Scientist: A methionine at the very start of the target chain sits in a loop beside a largely helical, leucine-rich site. The target is DNA polymerase III subunit epsilon, possibly just one domain, and the binder is a nanobody, numbered sequentially along its chain.

Target: MDPELLSLLVTRTMPFGKYQGRLIADLPGPYLAWFARKGFPPGELGRLLALMLELDHNGLSSLLTPLRQSAGKPSDKSQGKPAGKSAGKSVGKP

Starting nanobody: QVQLVESGGGLVQAGGSLRLSCAASGSIDNILLSGWYRQAPGKQRELVAAIFYNGTTTYADSVKGRFTLSRDNAKNTVYLQMNSLKPEDTAVYYCNVLNDRFYWGQGTQVTVSS

Predicted complex (target, then binder):
């Protein structure tokens, strides 16, 4: 497993779905659990979602706080309209 | 598989010190983080300290300035130096590592008497 995967949780965003544009680390636990029941996407996204669920299941999501500070990317929770739907949708984020 | 061996717990008077050790063995090539957690009777398990693969450390506010986490990569061991111990620090202390999943030690008792 790539050791940098933890840092990717606080830098990569969800590329589709209800929470498109939200950091993987900010996805709700029930949403992550839904992927576990239906199947994680293939590739890096699936690994990130699974890792994030592992942290969430163990109550250890707060371990990501120092990595958020290093990355300089606090969660960008848009207000007003549903979060994660900023202008347009440029899909293709990693 | 990862096996963890905790040691260093015991009984100590308030103001005293203990040093906990957690030695990891097995499939340890890609450990993402290692940490110490504690659980007092009737309470939820809480983070004490953790160290990431890149050396970044984090501490619970209740132990900052008193506890120091360090790592010896040659021995695959993390240490928790606990100074200025208080009765509130009494708990079972667990180490863990994250590789493909979390692996937990069996725990070591720390008891701080007033």
């Amino acid at each position: 497993m790539d050791p940098e995967l933890l840092s990717l949780l606080v830098t990569r965003t969800m590329p589709f779905g209800k929470y498109q544009g939200r950091l993987i680390a900010d996805l709700p636990g029930p949403y992550l659990a839904w992927f576990a029941r239906k199947g994680f996407p293939p590739g890096e996204l699936g690994r990130l979602l699974a890792l994030m669920l592992e942290l969430d299941h163990n109550g250890l999501s707060s371990l990501l706080t120092p990595l958020r500070q290093s990355a300089g990317k606090p969660s960008d929770k848009s207000q007003g309209k549903p979060a994660g739907k900023s202008a347009g949708k440029s899909v293709g984020k990693p | 598989q990862v096996q963890l061996v905790e040691s260093g717990g015991g009984l100590v008077q308030a103001g005293g010190s203990l040093r906990l050790s957690c030695a990891a063995s097995g499939s340890i090539d890609n450990i993402l983080l290692s940490g110490w957690y504690r659980q007092a009777p009737g309470k939820q398990r809480e983070l004490v300290a953790a160290i990431f693969y890149n050396g970044t450390t984090t501490y619970a506010d209740s132990v900052k300035g008193r506890f120091t986490l360090s790592r010896d990569n040659a021995k695959n061991t993390v240490y928790l130096q606990m100074n200025s111990l208080k009765p509130e620090d009494t708990a079972v202390y667990y180490c863990n590592v994250l590789n493909d999943r979390f692996y937990w030690g069996q725990g070591t008792q720390v008891t701080v008497s007033s």

Colleague: Every structure and every gain, loss or tie we discuss is a computational estimate, not a measurement.

Scientist: The first round is F102Y, in the binder's CDR3. F102 lies against target E54, L55, N58 and L60, and its backbone hydrogen-bonds to E54. What does a hydroxyl do?

Colleague: It is expected to reduce affinity. The variant has no reliable pose, so I can only infer that a polar tip fits poorly beside those leucines.

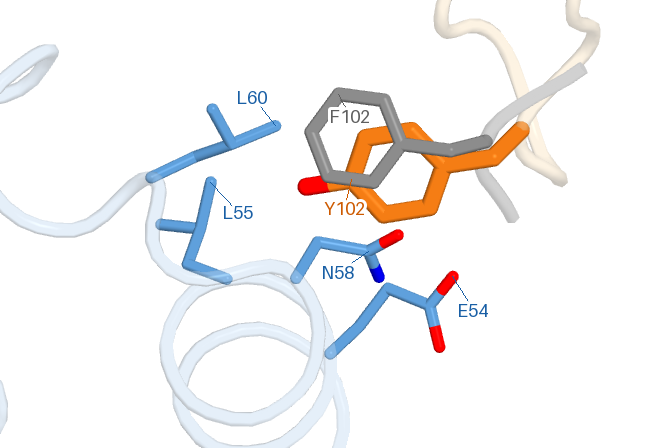
F102Y on the earlier design's pose, near target E54, L55, N58 and L60, with the old side chain gray, the new orange and the target blue. The close-ups each come from a single predicted structure, whose polar contacts are dashed; some don't hold up in repeat predictions, and the text doesn't count them.

Scientist: Back to the starting design for L32A/R101N. L32, in CDR1, touches target M1, P3, L6 and L51, while R101, in CDR3, rests on target E54.

Colleague: Together they are expected to reduce affinity sharply, and the binding geometry becomes uncertain. Alanine gives up hydrophobic bulk and asparagine removes a positive charge near a glutamate. Either could be responsible.

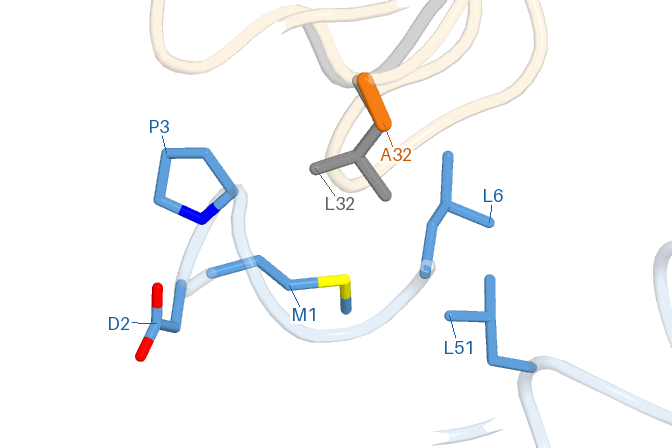
L32A on the earlier design's pose, with target M1, D2, P3, L6 and L51.

Scientist: What about F52W in CDR2, where the phenylalanine meets target L6, L63, P66 and L67?

Colleague: That is expected to reduce affinity. No dependable pose emerges, but the double ring may be too broad for that spot.

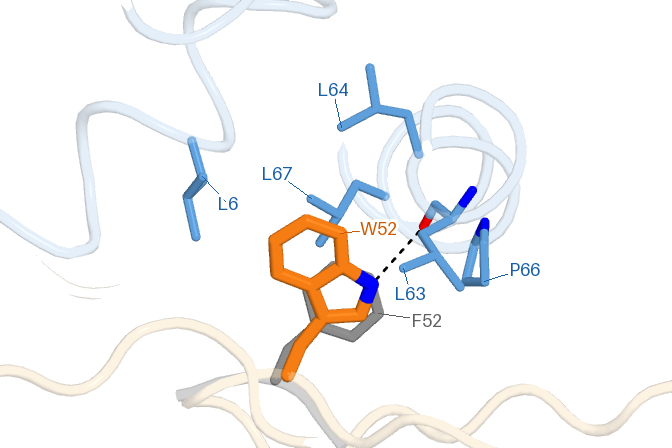
F52W beside target L6, L63, L64, P66 and L67.

Scientist: And F102Q, replacing the ring that covers target E54, L55, N58 and L60?

Colleague: A large reduction in affinity is expected, again without a trustworthy pose. A flexible amide is probably a poor substitute for a flat, nonpolar face against leucines.

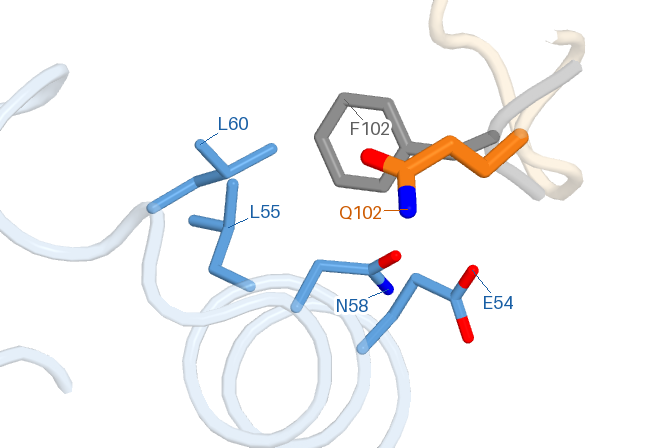
F102Q on the earlier design's pose, with target E54, L55, N58 and L60.

Scientist: F102W offers a bigger aromatic to those same target residues.

Colleague: It too is expected to reduce affinity greatly, and its placement is unresolved. With tyrosine and glutamine also behind, I infer that both size and polarity matter here.

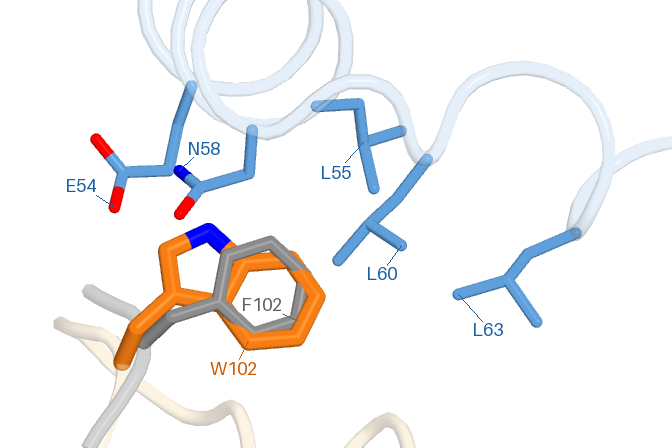
F102W on the earlier design's pose, with target E54, L55, N58, L60 and L63.

Scientist: How does L98Y fare? That CDR3 leucine leans on target L51.

Colleague: Tyrosine is expected to reduce affinity. There is no convincing pose to inspect, though a long, rigid ring may crowd the space. The starting design remains the best design so far.

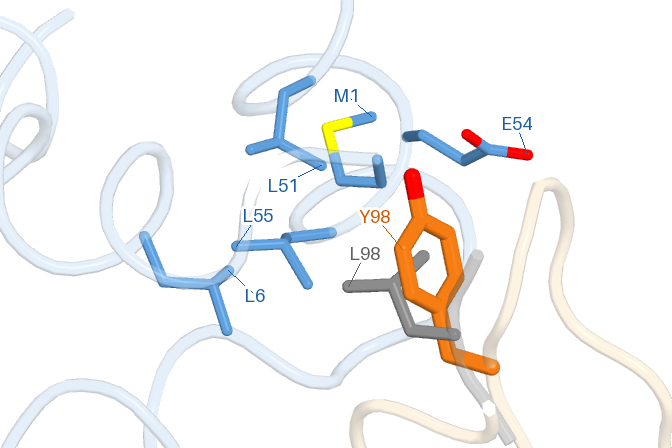
L98Y among target M1, L6, L51, E54 and L55.

Scientist: Next is N30S/N99L. N30, in CDR1, grazes target M1 and P3, and N99, in CDR3, just reaches M1.

Colleague: The pair is expected to enhance affinity, so both swaps are carried forward. S30 brushes target M1, L99 brushes target L51, and binder T58 slips off target P66. Those contacts don't explain the gain, and neither swap can take the credit alone.

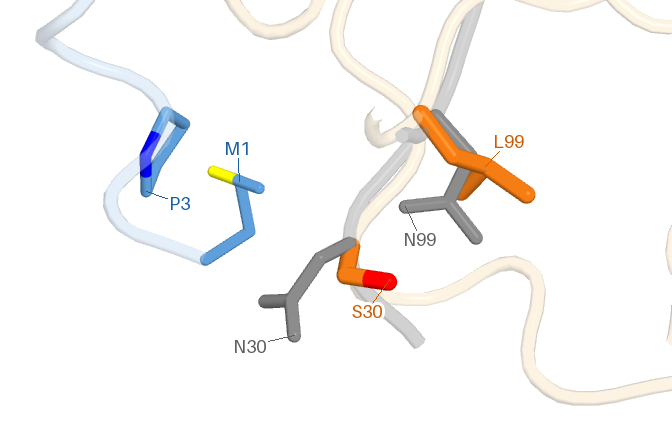
N30S/N99L with target M1 and P3.

Scientist: On that background, F52Y adds a hydroxyl to the ring facing target L6, L63, P66 and L67.

Colleague: This is expected to enhance affinity substantially, and it joins the best design so far. Y52 keeps that packing and hydrogen-bonds to the backbone of target L63. Binder F102 gains target L63 and binder W104 packs against target L60, although binder L32 loses target L6. The hydroxyl probably anchors the ring without tryptophan's width.

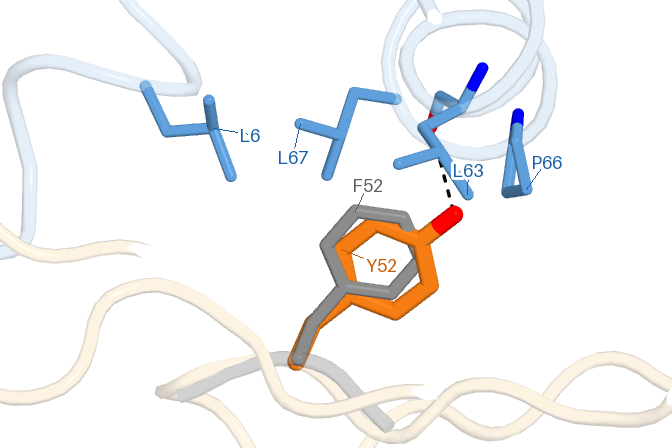
F52Y with target L6, L63, P66 and L67.

Scientist: L32I only moves a branch point. The leucine now touches target M1, P3 and L51.

Colleague: Even so, it is expected to reduce affinity steeply. I32 reaches target L6 but leaves L51. Binder D29 loses a hydrogen bond to the target M1 backbone and binder F102 loses target L63, while binder W104 gains a hydrogen bond to target N58. Branching nearer the backbone may shift how the binder sits.

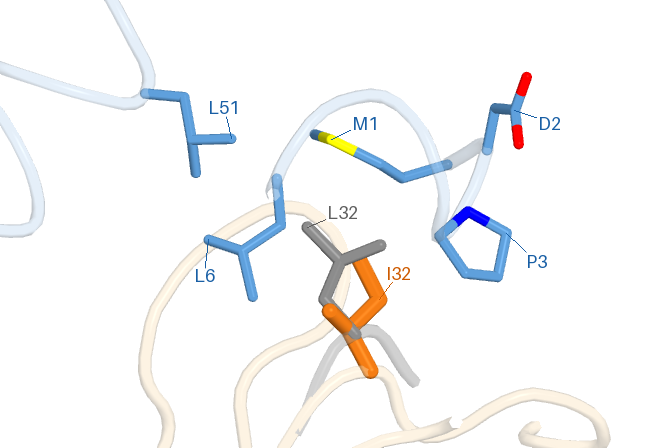
L32I with target M1, D2, P3, L6 and L51.

Scientist: What of N54R? The binder's N54, in CDR2, has no lasting contact with the target.

Colleague: Affinity is expected to stay about the same, so the swap isn't kept. R54 forms a salt bridge with target E4, and binder L32, L33 and L98 gain target L6, but binder Y53 loses E4. A salt bridge at the rim may barely repay the cost of displacing water.

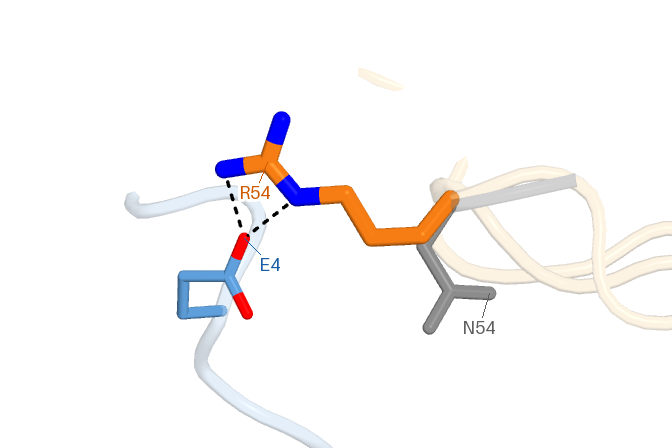
N54R with target E4.

Scientist: Then L33W/T58F. L33, in CDR1, sits against target L63, and T58, in CDR2, is in contact with target P66 in the current model.

Colleague: These are expected to reduce affinity severely, leaving no credible pose. Added bulk may keep the surfaces apart, but I can't say at which position.

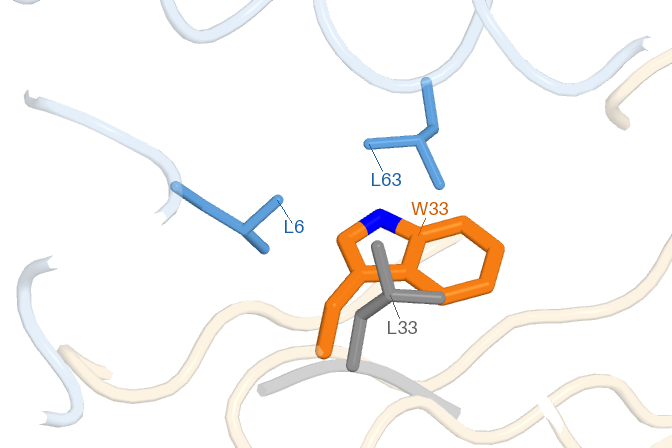
L33W with target L6 and L63.

Scientist: L32H/L33P changes neighbouring leucines, the first on target M1, P3 and L51, the second on target L63.

Colleague: The combination is expected to reduce affinity markedly. H32 holds no stable contact, and P33 meets target L6 instead of L63. Binder D29, R101 and F102 lose target M1, E54 and N58 respectively, despite new packing by binder L98 and F102. Histidine's polarity or proline's backbone constraint could each disrupt CDR1.

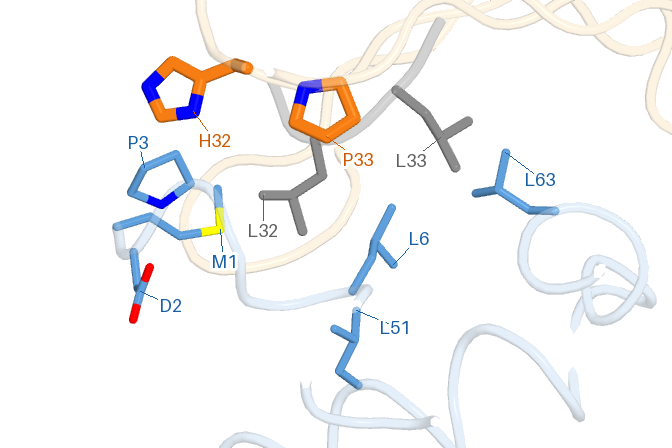
L32H/L33P with target M1, D2, P3, L6, L51 and L63.

Scientist: And S30G? In the best design so far, the serine hydrogen-bonds to the backbone of target M1.

Colleague: Little change in affinity is expected, and serine stays. Glycine only skims target M1, and binder D29 also loses its bond to that backbone. These bonds to a chain end seem to contribute little.

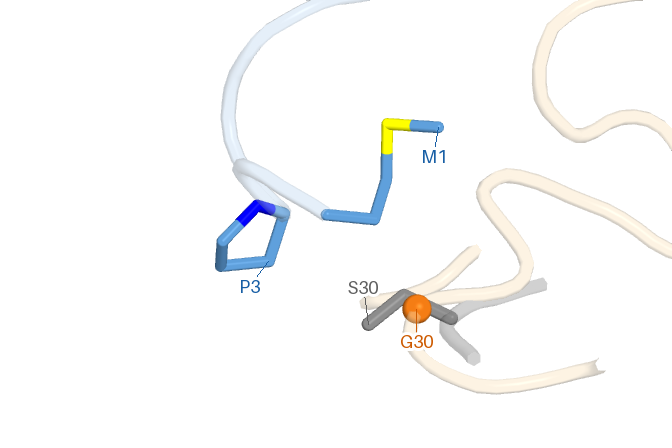
S30G with target M1 and P3.

Scientist: T56L is in CDR2, where the threonine makes only glancing contact with target P66.

Colleague: Leucine is expected to enhance affinity and is carried forward. It settles onto target P66, while binder L32 regains target L6 and binder Y53 hydrogen-bonds to target S7. A longer nonpolar side chain plausibly covers the proline ring better.

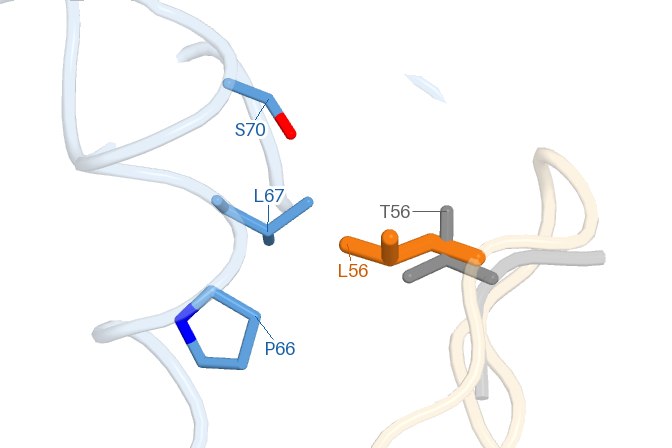
T56L with target P66, L67 and S70.

Scientist: Now Y53N/F102I. Y53, in CDR2, covers target P3, E4, L6 and S7 and hydrogen-bonds to S7. F102 spans target E54, L55, N58, L60 and L63.

Colleague: They are expected to reduce affinity considerably. N53 makes just a hydrogen bond to the target P3 backbone. I102 keeps its backbone bond to target E54 but loses L55 and L63. Binder S30 leaves target P3, and binder W104 trades packing on target L60 for a bond to N58. Lost aromatic surface is the likely cause, at either position or both.

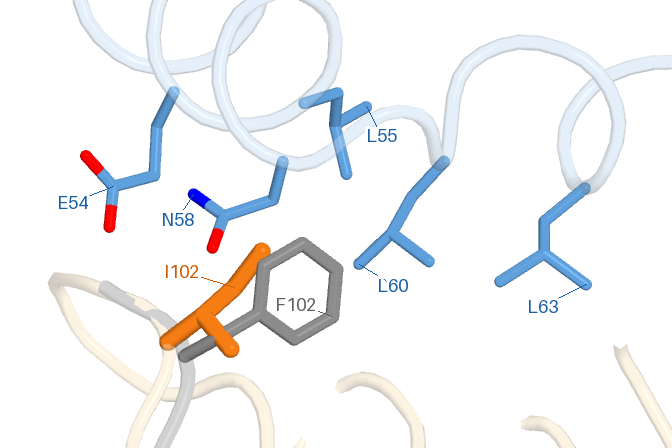
F102I with target E54, L55, N58, L60 and L63.

Scientist: What happens with S30T/L56G? S30 currently rests on target P3, and L56 on target P66.

Colleague: Affinity is expected to be roughly unchanged, so neither swap is adopted. T30 keeps target P3 and hydrogen-bonds to the M1 backbone. G56 loses its hold, binder Y52 leaves target P66, and binder Y53 leaves target E4 and L6. Threonine may offset those losses, or L56 may be dispensable in this setting.

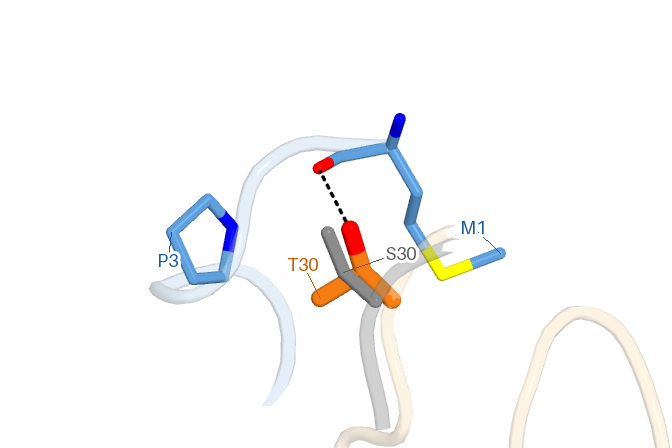
S30T with target M1 and P3.

Scientist: Y52F removes the hydroxyl bonded to the target L63 backbone, from a ring lying on target L63, P66 and L67.

Colleague: That is expected to reduce affinity strongly. F52 retains target P66 and L67 but loses L63 altogether, as does binder F102. This mirrors the earlier forward swap and supports the hydroxyl's role as an anchor.

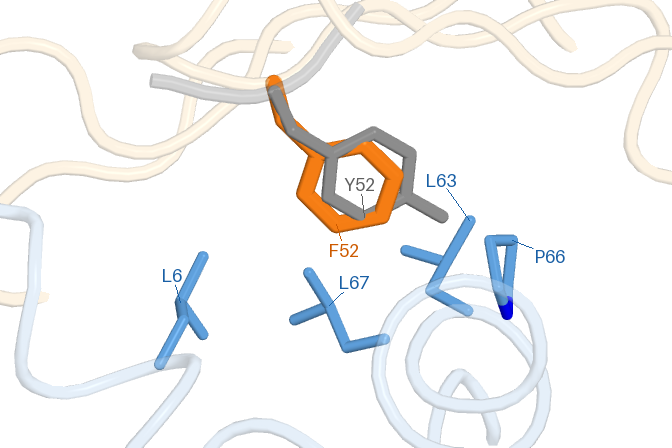
Y52F with target L6, L63, P66 and L67.

Scientist: How about L99D, where the leucine lightly touches target M1 and L51?

Colleague: Aspartate is expected to reduce affinity. It finds no consistent partner, and binder S30 loses target P3. A negative charge may be unwelcome near these nonpolar residues on a surface that already carries acidic groups.

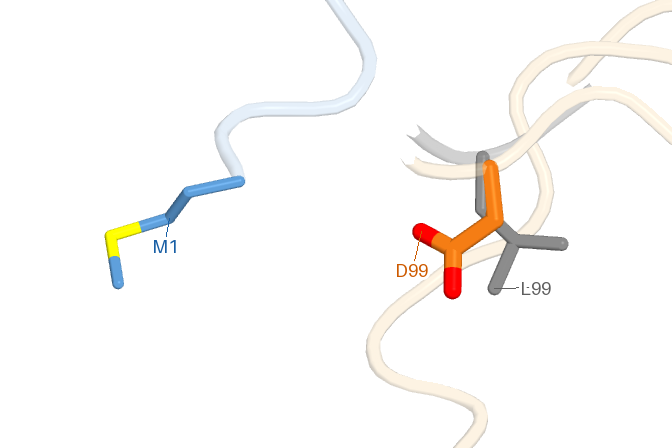
L99D with target M1.

Scientist: And L56F, putting a ring where leucine meets target P66?

Colleague: The swap is expected to reduce affinity. F56 still touches target P66, but binder T58 loses it, binder S30 loses target P3, and binder Y53 loses its bond to target S7. The ring may nudge its neighbours out of place, a problem the smaller residues would avoid.

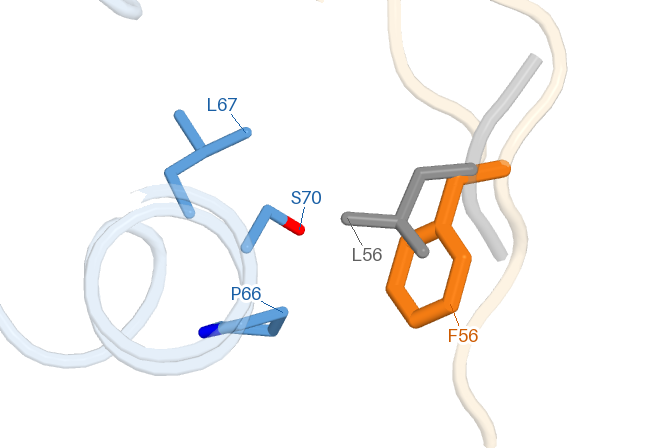
L56F with target P66, L67 and S70.

Scientist: Which design comes out best overall?

Colleague: The one carrying N30S/F52Y/T56L/N99L. It is expected to enhance affinity greatly over the start, and its interface is predicted with confidence.

Final nanobody: QVQLVESGGGLVQAGGSLRLSCAASGSIDSILLSGWYRQAPGKQRELVAAIYYNGLTTYADSVKGRFTLSRDNAKNTVYLQMNSLKPEDTAVYYCNVLLDRFYWGQGTQVTVSS

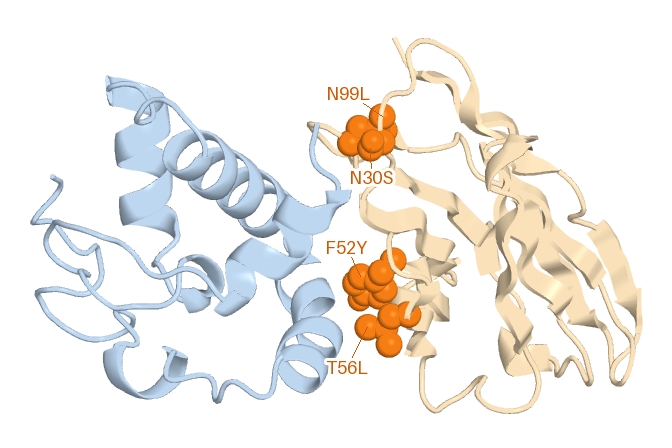
The whole final complex, with the target pale blue, the binder pale orange and the side chains that differ from the start as orange spheres.

Scientist: So what does this target want from a binder?

Colleague: The predictions favor closely fitted hydrophobic coverage with a well-placed polar anchor. On the binder, that means tyrosine at 52, bonded to the target L63 backbone, phenylalanine at 102 across target L55, L60 and L63, and leucine at 32 reaching from target M1 to L51. Leucine also suits 98, against target L51, and 56, against target P66.

Binder L33, Y53 and R101 contribute contacts too, though they change only in paired swaps. Framework residues Y37, L47 and W104 complete the cover of target L60 and L63. Position 30 appears tolerant of small residues, and a salt bridge to target E4 brings no predicted gain.

The predictions argue against larger rings at binder 52, 56, 98 and 102, polar side chains at 102, isoleucine at 32 and a negative charge at 99.